Interviewer: The target is the thiamine biosynthesis protein ThiS from Actinomycetes: MTTPTITVTLHGETTTLPACTVADIVARVTGTDNPQGVAIAVNNHVVVRSTWDQPLADGDTIEVLTAVQGG

The starting design is a 92-residue minibinder: DKFTFKDLKNNLKKLLRQARKNAKKHANKKESKLIVSHVSKYFKLLLKGASFESLDKFYEKSLKKIPEYTAEIYIFFAAKGFKLYKEYLKSQ

Modelled complex:
């Protein structure tokens, strides 16, 4: 069995990854499985934390933003 | 001039419309209005040139009031607005 790859746009740059979920991209970008103050949009639609197990699709555009300041 | 105050204002207005669409998708009418009002006020502070300390205080107050399941909508749009504001400041 092989894991298919997908190509996504992450912060304006094309990236090829093994098929994965929103949670996987969040972990890749933030360096942690449980980041605080983080928000994600896929194709300009915010994906709330309870739905981060959602798979990413070929051609998705992804943006991961962290909180402005920690205070 | 590459990035004017009018450009900032117009882009924040577009972001606010997107915030409204996203809030309606994930929250009931009451919660959607709450989220949008907090995004709108955050953007007004940006347009007024509020200090980063004032922005941070308002942001933290907003997080305490917005329901946790929908807080990520506020987080996303406040962060985008702040990023855009920083780009505006660099252009000056």

Where do they meet?

Designer: The binder's fourth helix lies across the target's strand residues Ala39, Ile40, Ala41, Glu63 and Leu65 and reaches its Val46 to Arg49 loop, which the first helix also touches. All structures and outcomes here are computed, with no experimental confirmation.

Interviewer: Does replacing the binder's Tyr59 with Phe, Glu72 with Leu and Lys80 with Asp raise binding?

Designer: No, predicted binding falls sharply, and no reliable pose emerges. Glu72 and Lys80 form salt bridges with the target's Arg49 and Glu63. Leucine cannot keep the first and aspartate could repel Glu63, so either may be responsible.

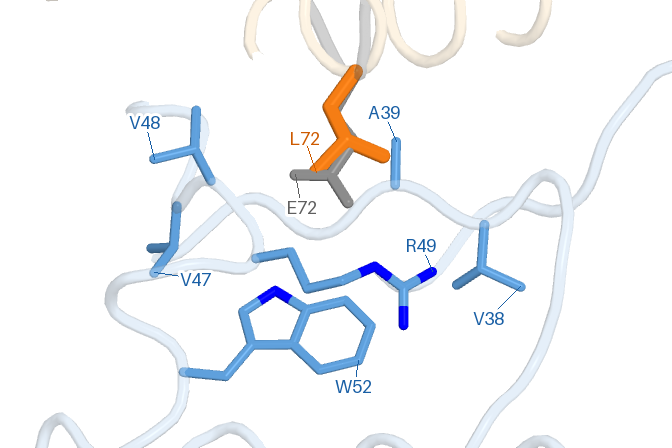
Glu72 to Leu, overlaid on the earlier pose near target Val48 and Arg49, with the old side chain gray, the new one orange and target residues blue. Throughout, dashed lines are the polar contacts of just the one model drawn; the text goes by what most predictions agree on, which may be fewer bonds.

Interviewer: How would you classify binding with Tyr59 to Phe and Phe76 to Asn?

Designer: Greatly decreased in the prediction, with the pose uncertain. Phe76, on the fourth helix, covers the target's Ala39, Ile40, Ala41, Val46, Glu63 and Leu65. Small, polar asparagine probably cannot cover that mostly nonpolar patch.

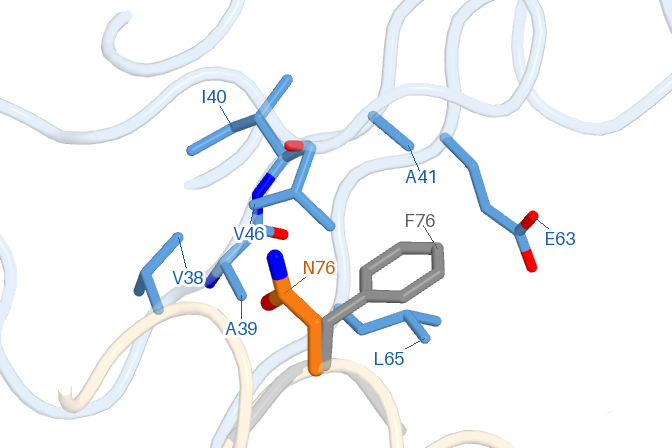
Phe76 to Asn, overlaid on the earlier pose beside target Ala39, Ala41, Val46 and Leu65.

Interviewer: Would a variant with Asp56 to Glu and Ile73 to Leu be preferred?

Designer: No, the starting design is predicted to bind better, and the variant has no dependable placement. Asp56 grazes the target's Gln69 and Gly71, while Ile73 rests on its Val46. Both replacements preserve chemistry, so shape may matter.

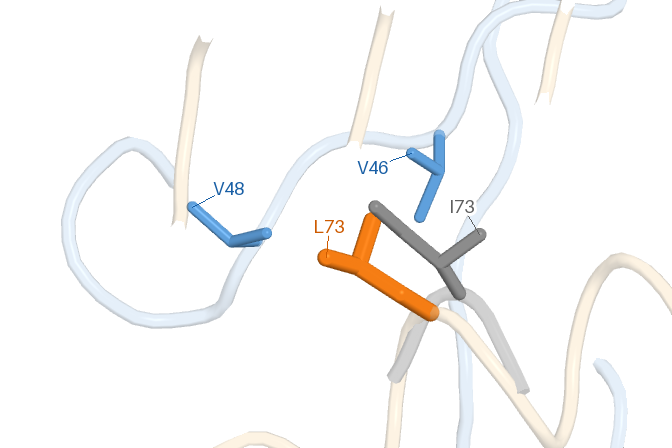
Ile73 to Leu beside target Val46 and Val48.

Interviewer: With Glu72 to Asp and Ile73 to Val, would the binder hold more firmly?

Designer: Yes, in the prediction, and this becomes the working design. Asp72 keeps the salt bridge and backbone hydrogen bond to the target's Arg49 and still touches its Val48, while Val73 stays against its Val46. Shorter side chains may let the helix sit closer.

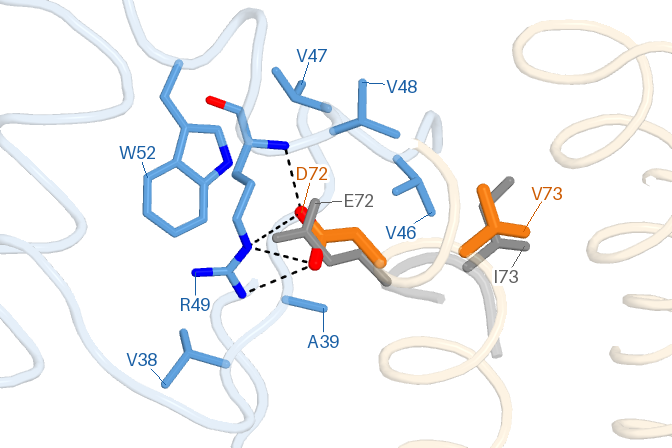
Glu72 to Asp and Ile73 to Val beside target Val46, Val48 and Arg49.

Interviewer: Do Tyr59 to Glu and Asp72 to Phe raise binding?

Designer: No, predicted binding drops steeply, leaving no trustworthy pose. Phenylalanine cannot reproduce Asp72's polar bonds to the target's Arg49, a likely cost. Tyr59, on the third helix against the target's Ala67, also loses its ring.

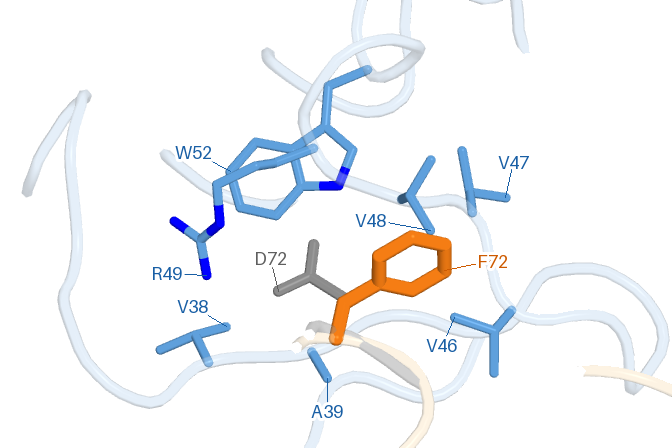
Asp72 to Phe, overlaid on the earlier pose near target Val48 and Arg49.

Interviewer: What is the effect of Lys25 to Tyr and Phe76 to Trp?

Designer: Predicted binding is essentially unchanged. Trp76 covers the same patch as phenylalanine, suggesting room for a larger ring. On the first helix, Tyr25 loses lysine's hydrogen bond to the target's His45, while the binder's Lys83 gains a salt bridge to the target's Glu63. These may offset each other.

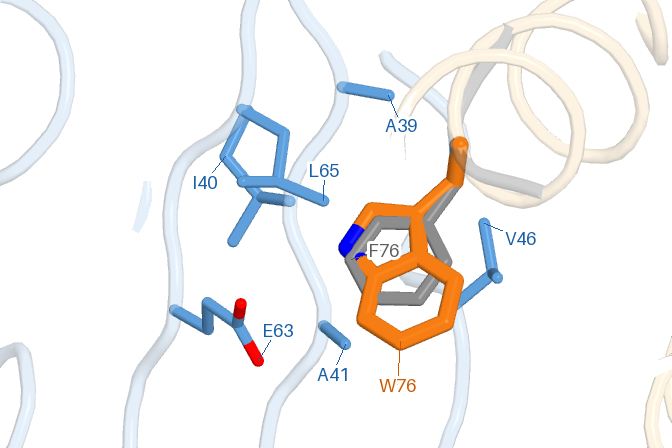
Phe76 to Trp beside target Ala39, Ala41, Val46 and Leu65.

Interviewer: Would Tyr59 to Phe, Tyr69 to Lys and Ile75 to Ala be preferred?

Designer: No, the working design is predicted to bind far better, and the variant's placement is unresolved. Ile75 lies against the target's Ala39, where alanine could leave a gap. Tyr69, in a binder loop, only brushes the target's Val48. Their effects cannot be separated.

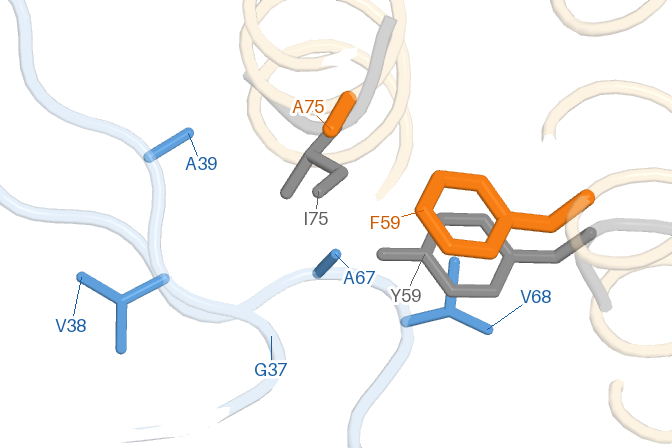
Tyr59 to Phe and Ile75 to Ala near target Ala39 and Ala67.

Interviewer: Would Asn22 to Ala, Lys25 to Asp and Phe76 to Trp give a firmer hold?

Designer: No, a weaker one is predicted. Trp76 again keeps its contacts, but the first helix loses Asn22's hydrogen bond to the target's Val46 backbone and Lys25's to its His45. Since tryptophan appears tolerated, those losses are the likelier cause.

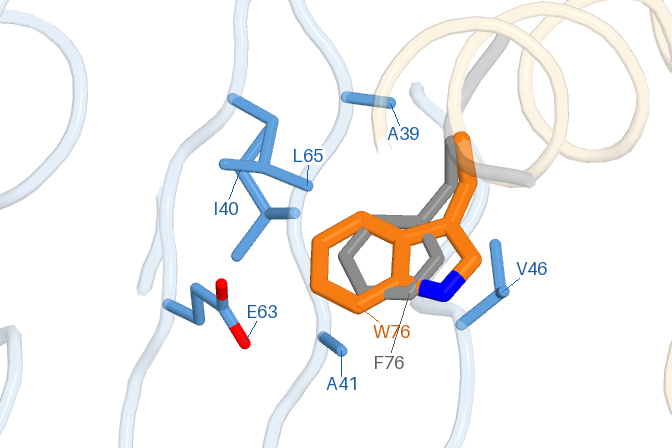
Phe76 to Trp near target Ile40, Val46, Glu63 and Leu65.

Interviewer: Do Tyr59 to Glu and Val73 to Ile raise binding?

Designer: No, they lower predicted binding. The two positions still touch the target's Ala67 and Val46 respectively, so the contacts don't explain it. A charge may suit that alanine poorly, or returning to isoleucine may undo part of the earlier gain.

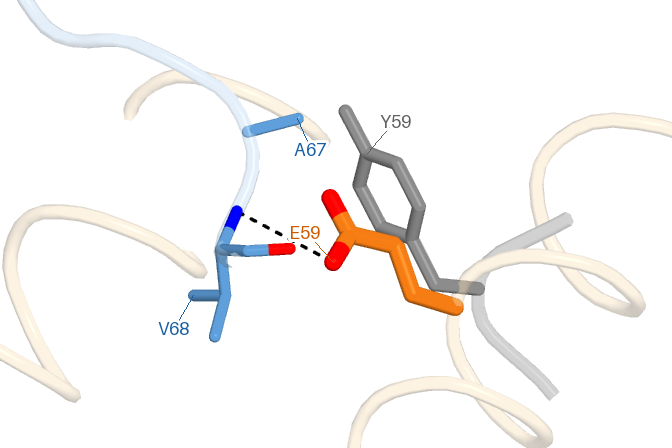
Tyr59 to Glu beside target Ala67 and Val68.

Interviewer: How would you classify Tyr59 to Phe, Ile75 to Lys and Phe76 to Ile?

Designer: Predicted binding is greatly decreased, with no convincing pose. Lysine brings a charge where Ile75 meets the target's Ala39, and isoleucine lacks Phe76's broad, flat ring. Hydrophobicity alone may be insufficient at 76, though this variant doesn't isolate it.

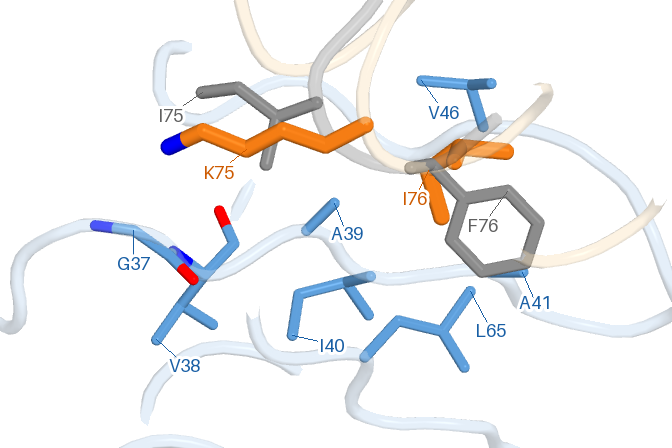
Phe76 to Ile and Ile75 to Lys near target Ala39, Val46 and Leu65.

Interviewer: Would Asp1 to Ser and Lys25 to Asn be preferred?

Designer: Yes, this variant is predicted to bind better and becomes the working design. Position 1 makes no lasting target contact either way. Asn25 only grazes the target's His45, giving up lysine's hydrogen bond, but the binder's Asn22 gains one to the target's Asn44 backbone, which may explain the improvement.

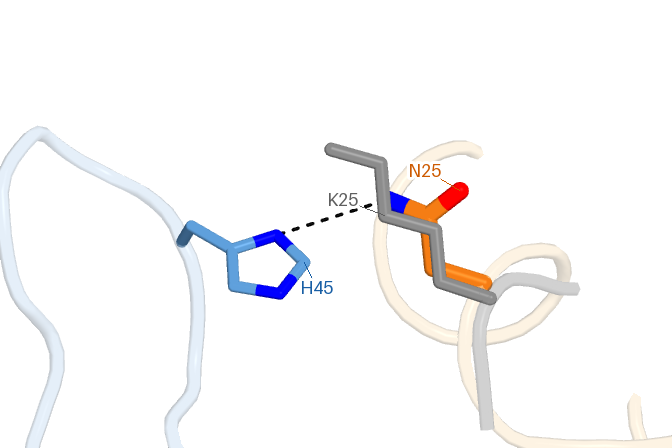
Lys25 to Asn beside target His45.

Interviewer: With Asn25 to Arg, His26 to Leu and Ala78 to Ser, would it hold more firmly?

Designer: Yes, the predicted hold is firmer, and all three enter the working design. Arg25 lies along the target's His45 and hydrogen-bonds to its Val46 backbone. Leu26 gives up histidine's bond to that backbone but keeps a nonpolar contact with the target's Val48. Arginine may thus take over the polar role.

Ser78 loses alanine's faint contact with the target's Val68. The binder's Tyr59 also leaves that valine, while its Ile75 gains the target's Gly37.

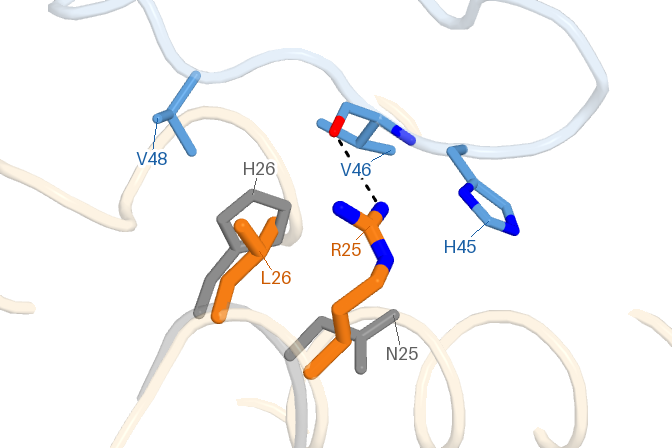
His26 to Leu and Asn25 to Arg beside target His45, Val46 and Val48.

Interviewer: Do Leu15 to Ser, Leu63 to Lys and Glu87 to Lys raise binding?

Designer: No, predicted binding is flat. None of these binder positions holds a steady target contact before or after. The binder's Lys80 stops packing against the target's Glu63, at no evident cost.

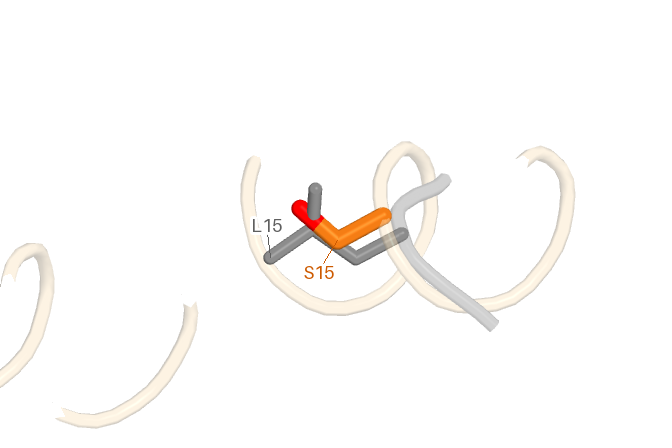
Leu15 to Ser, with no target residue close enough to draw.

Interviewer: And the effect of Ser40 to Ala with Tyr59 to Phe?

Designer: About unchanged in the prediction. The binder's position 40 stays out of contact, and Phe59 meets the target's Ala67 as tyrosine does. The hydroxyl seems dispensable, which suggests that earlier variants containing Phe59 suffer from their other replacements.

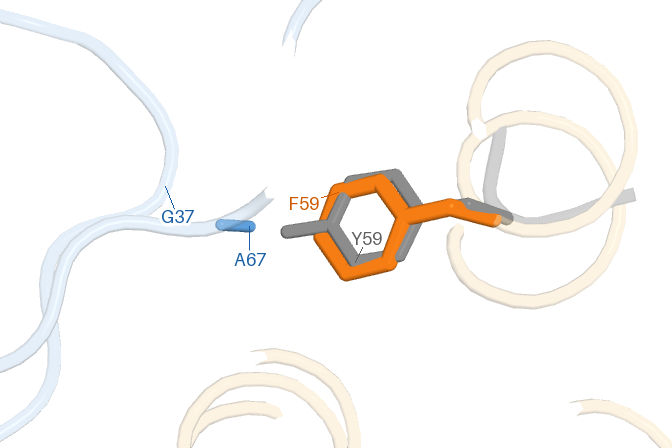
Tyr59 to Phe beside target Gly37 and Ala67.

Interviewer: Would Tyr69 to Trp, Asp72 to Lys and Ile75 to Ala be preferred?

Designer: No, the working design is predicted to bind far better, and the variant's pose is unreliable. Lysine puts a positive charge where Asp72 pairs with the target's Arg49, inviting repulsion. Alanine probably also thins the packing on the target's Gly37 and Ala39.

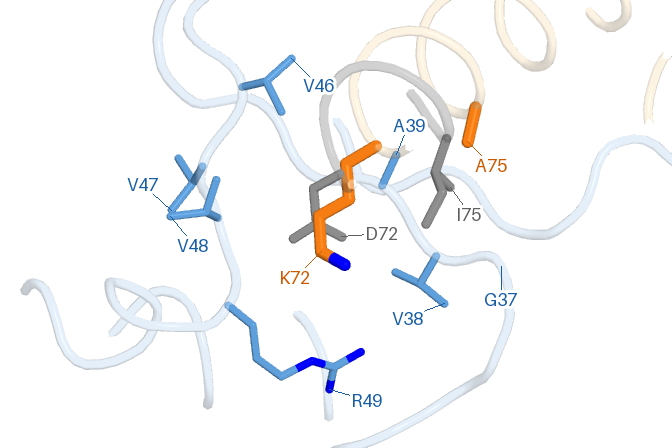
Asp72 to Lys and Ile75 to Ala near target Gly37, Ala39 and Arg49.

Interviewer: Would Leu26 to Gln, Tyr59 to Phe and Phe76 to Glu give a firmer hold?

Designer: No, a much weaker one is predicted, without a credible pose. Glutamate would put a charge on the nonpolar patch, near the target's own Glu63. Glutamine may also suit the target's Val48 less well than leucine.

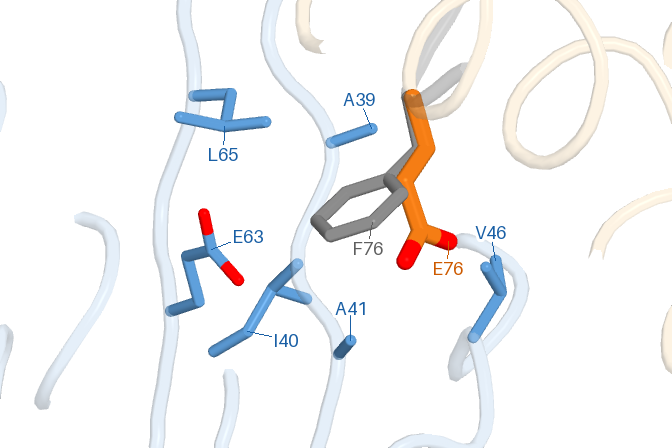
Phe76 to Glu, overlaid on the earlier pose near target Ala39, Val46, Glu63 and Leu65.

Interviewer: Which design is best overall?

Designer: The working design, carrying Asp1 to Ser, Lys25 to Arg, His26 to Leu, Glu72 to Asp, Ile73 to Val and Ala78 to Ser. Its modelled interface is confident, and its predicted binding is far better than the start's.

Its sequence is: SKFTFKDLKNNLKKLLRQARKNAKRLANKKESKLIVSHVSKYFKLLLKGASFESLDKFYEKSLKKIPEYTADVYIFFSAKGFKLYKEYLKSQ

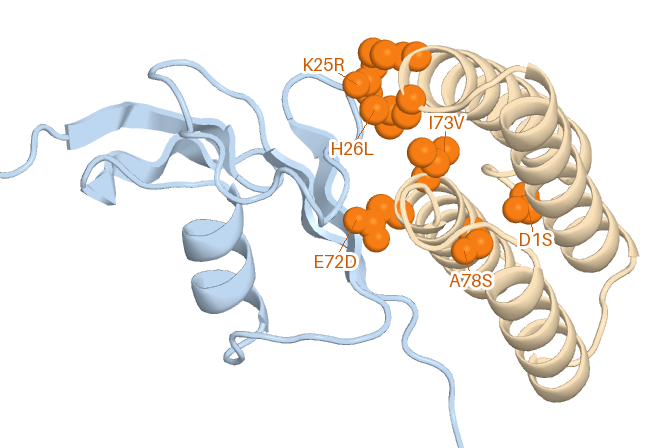
The final complex, with the target pale blue, the binder pale orange and side chains that differ from the start as orange spheres.

Interviewer: What does this target want from a binder?

Designer: The predictions favor an aromatic ring, Phe or Trp, at binder position 76 over the target's strands, flanked by nonpolar Val73, Ile75 and Ala79. They favor Asp72 facing the target's Arg49, and the best design keeps Lys80 opposite its Glu63. On the first helix, Asn22 and Arg25 bond to the target's loop backbone while Leu26 covers its Val48. Either Tyr or Phe at 59 suits the target's Ala67.

They argue against losing the acid at 72 or the ring at 76, shrinking or charging 75, and stripping the first helix of hydrogen bonds. Because replacements come in groups, each individual preference remains an inference.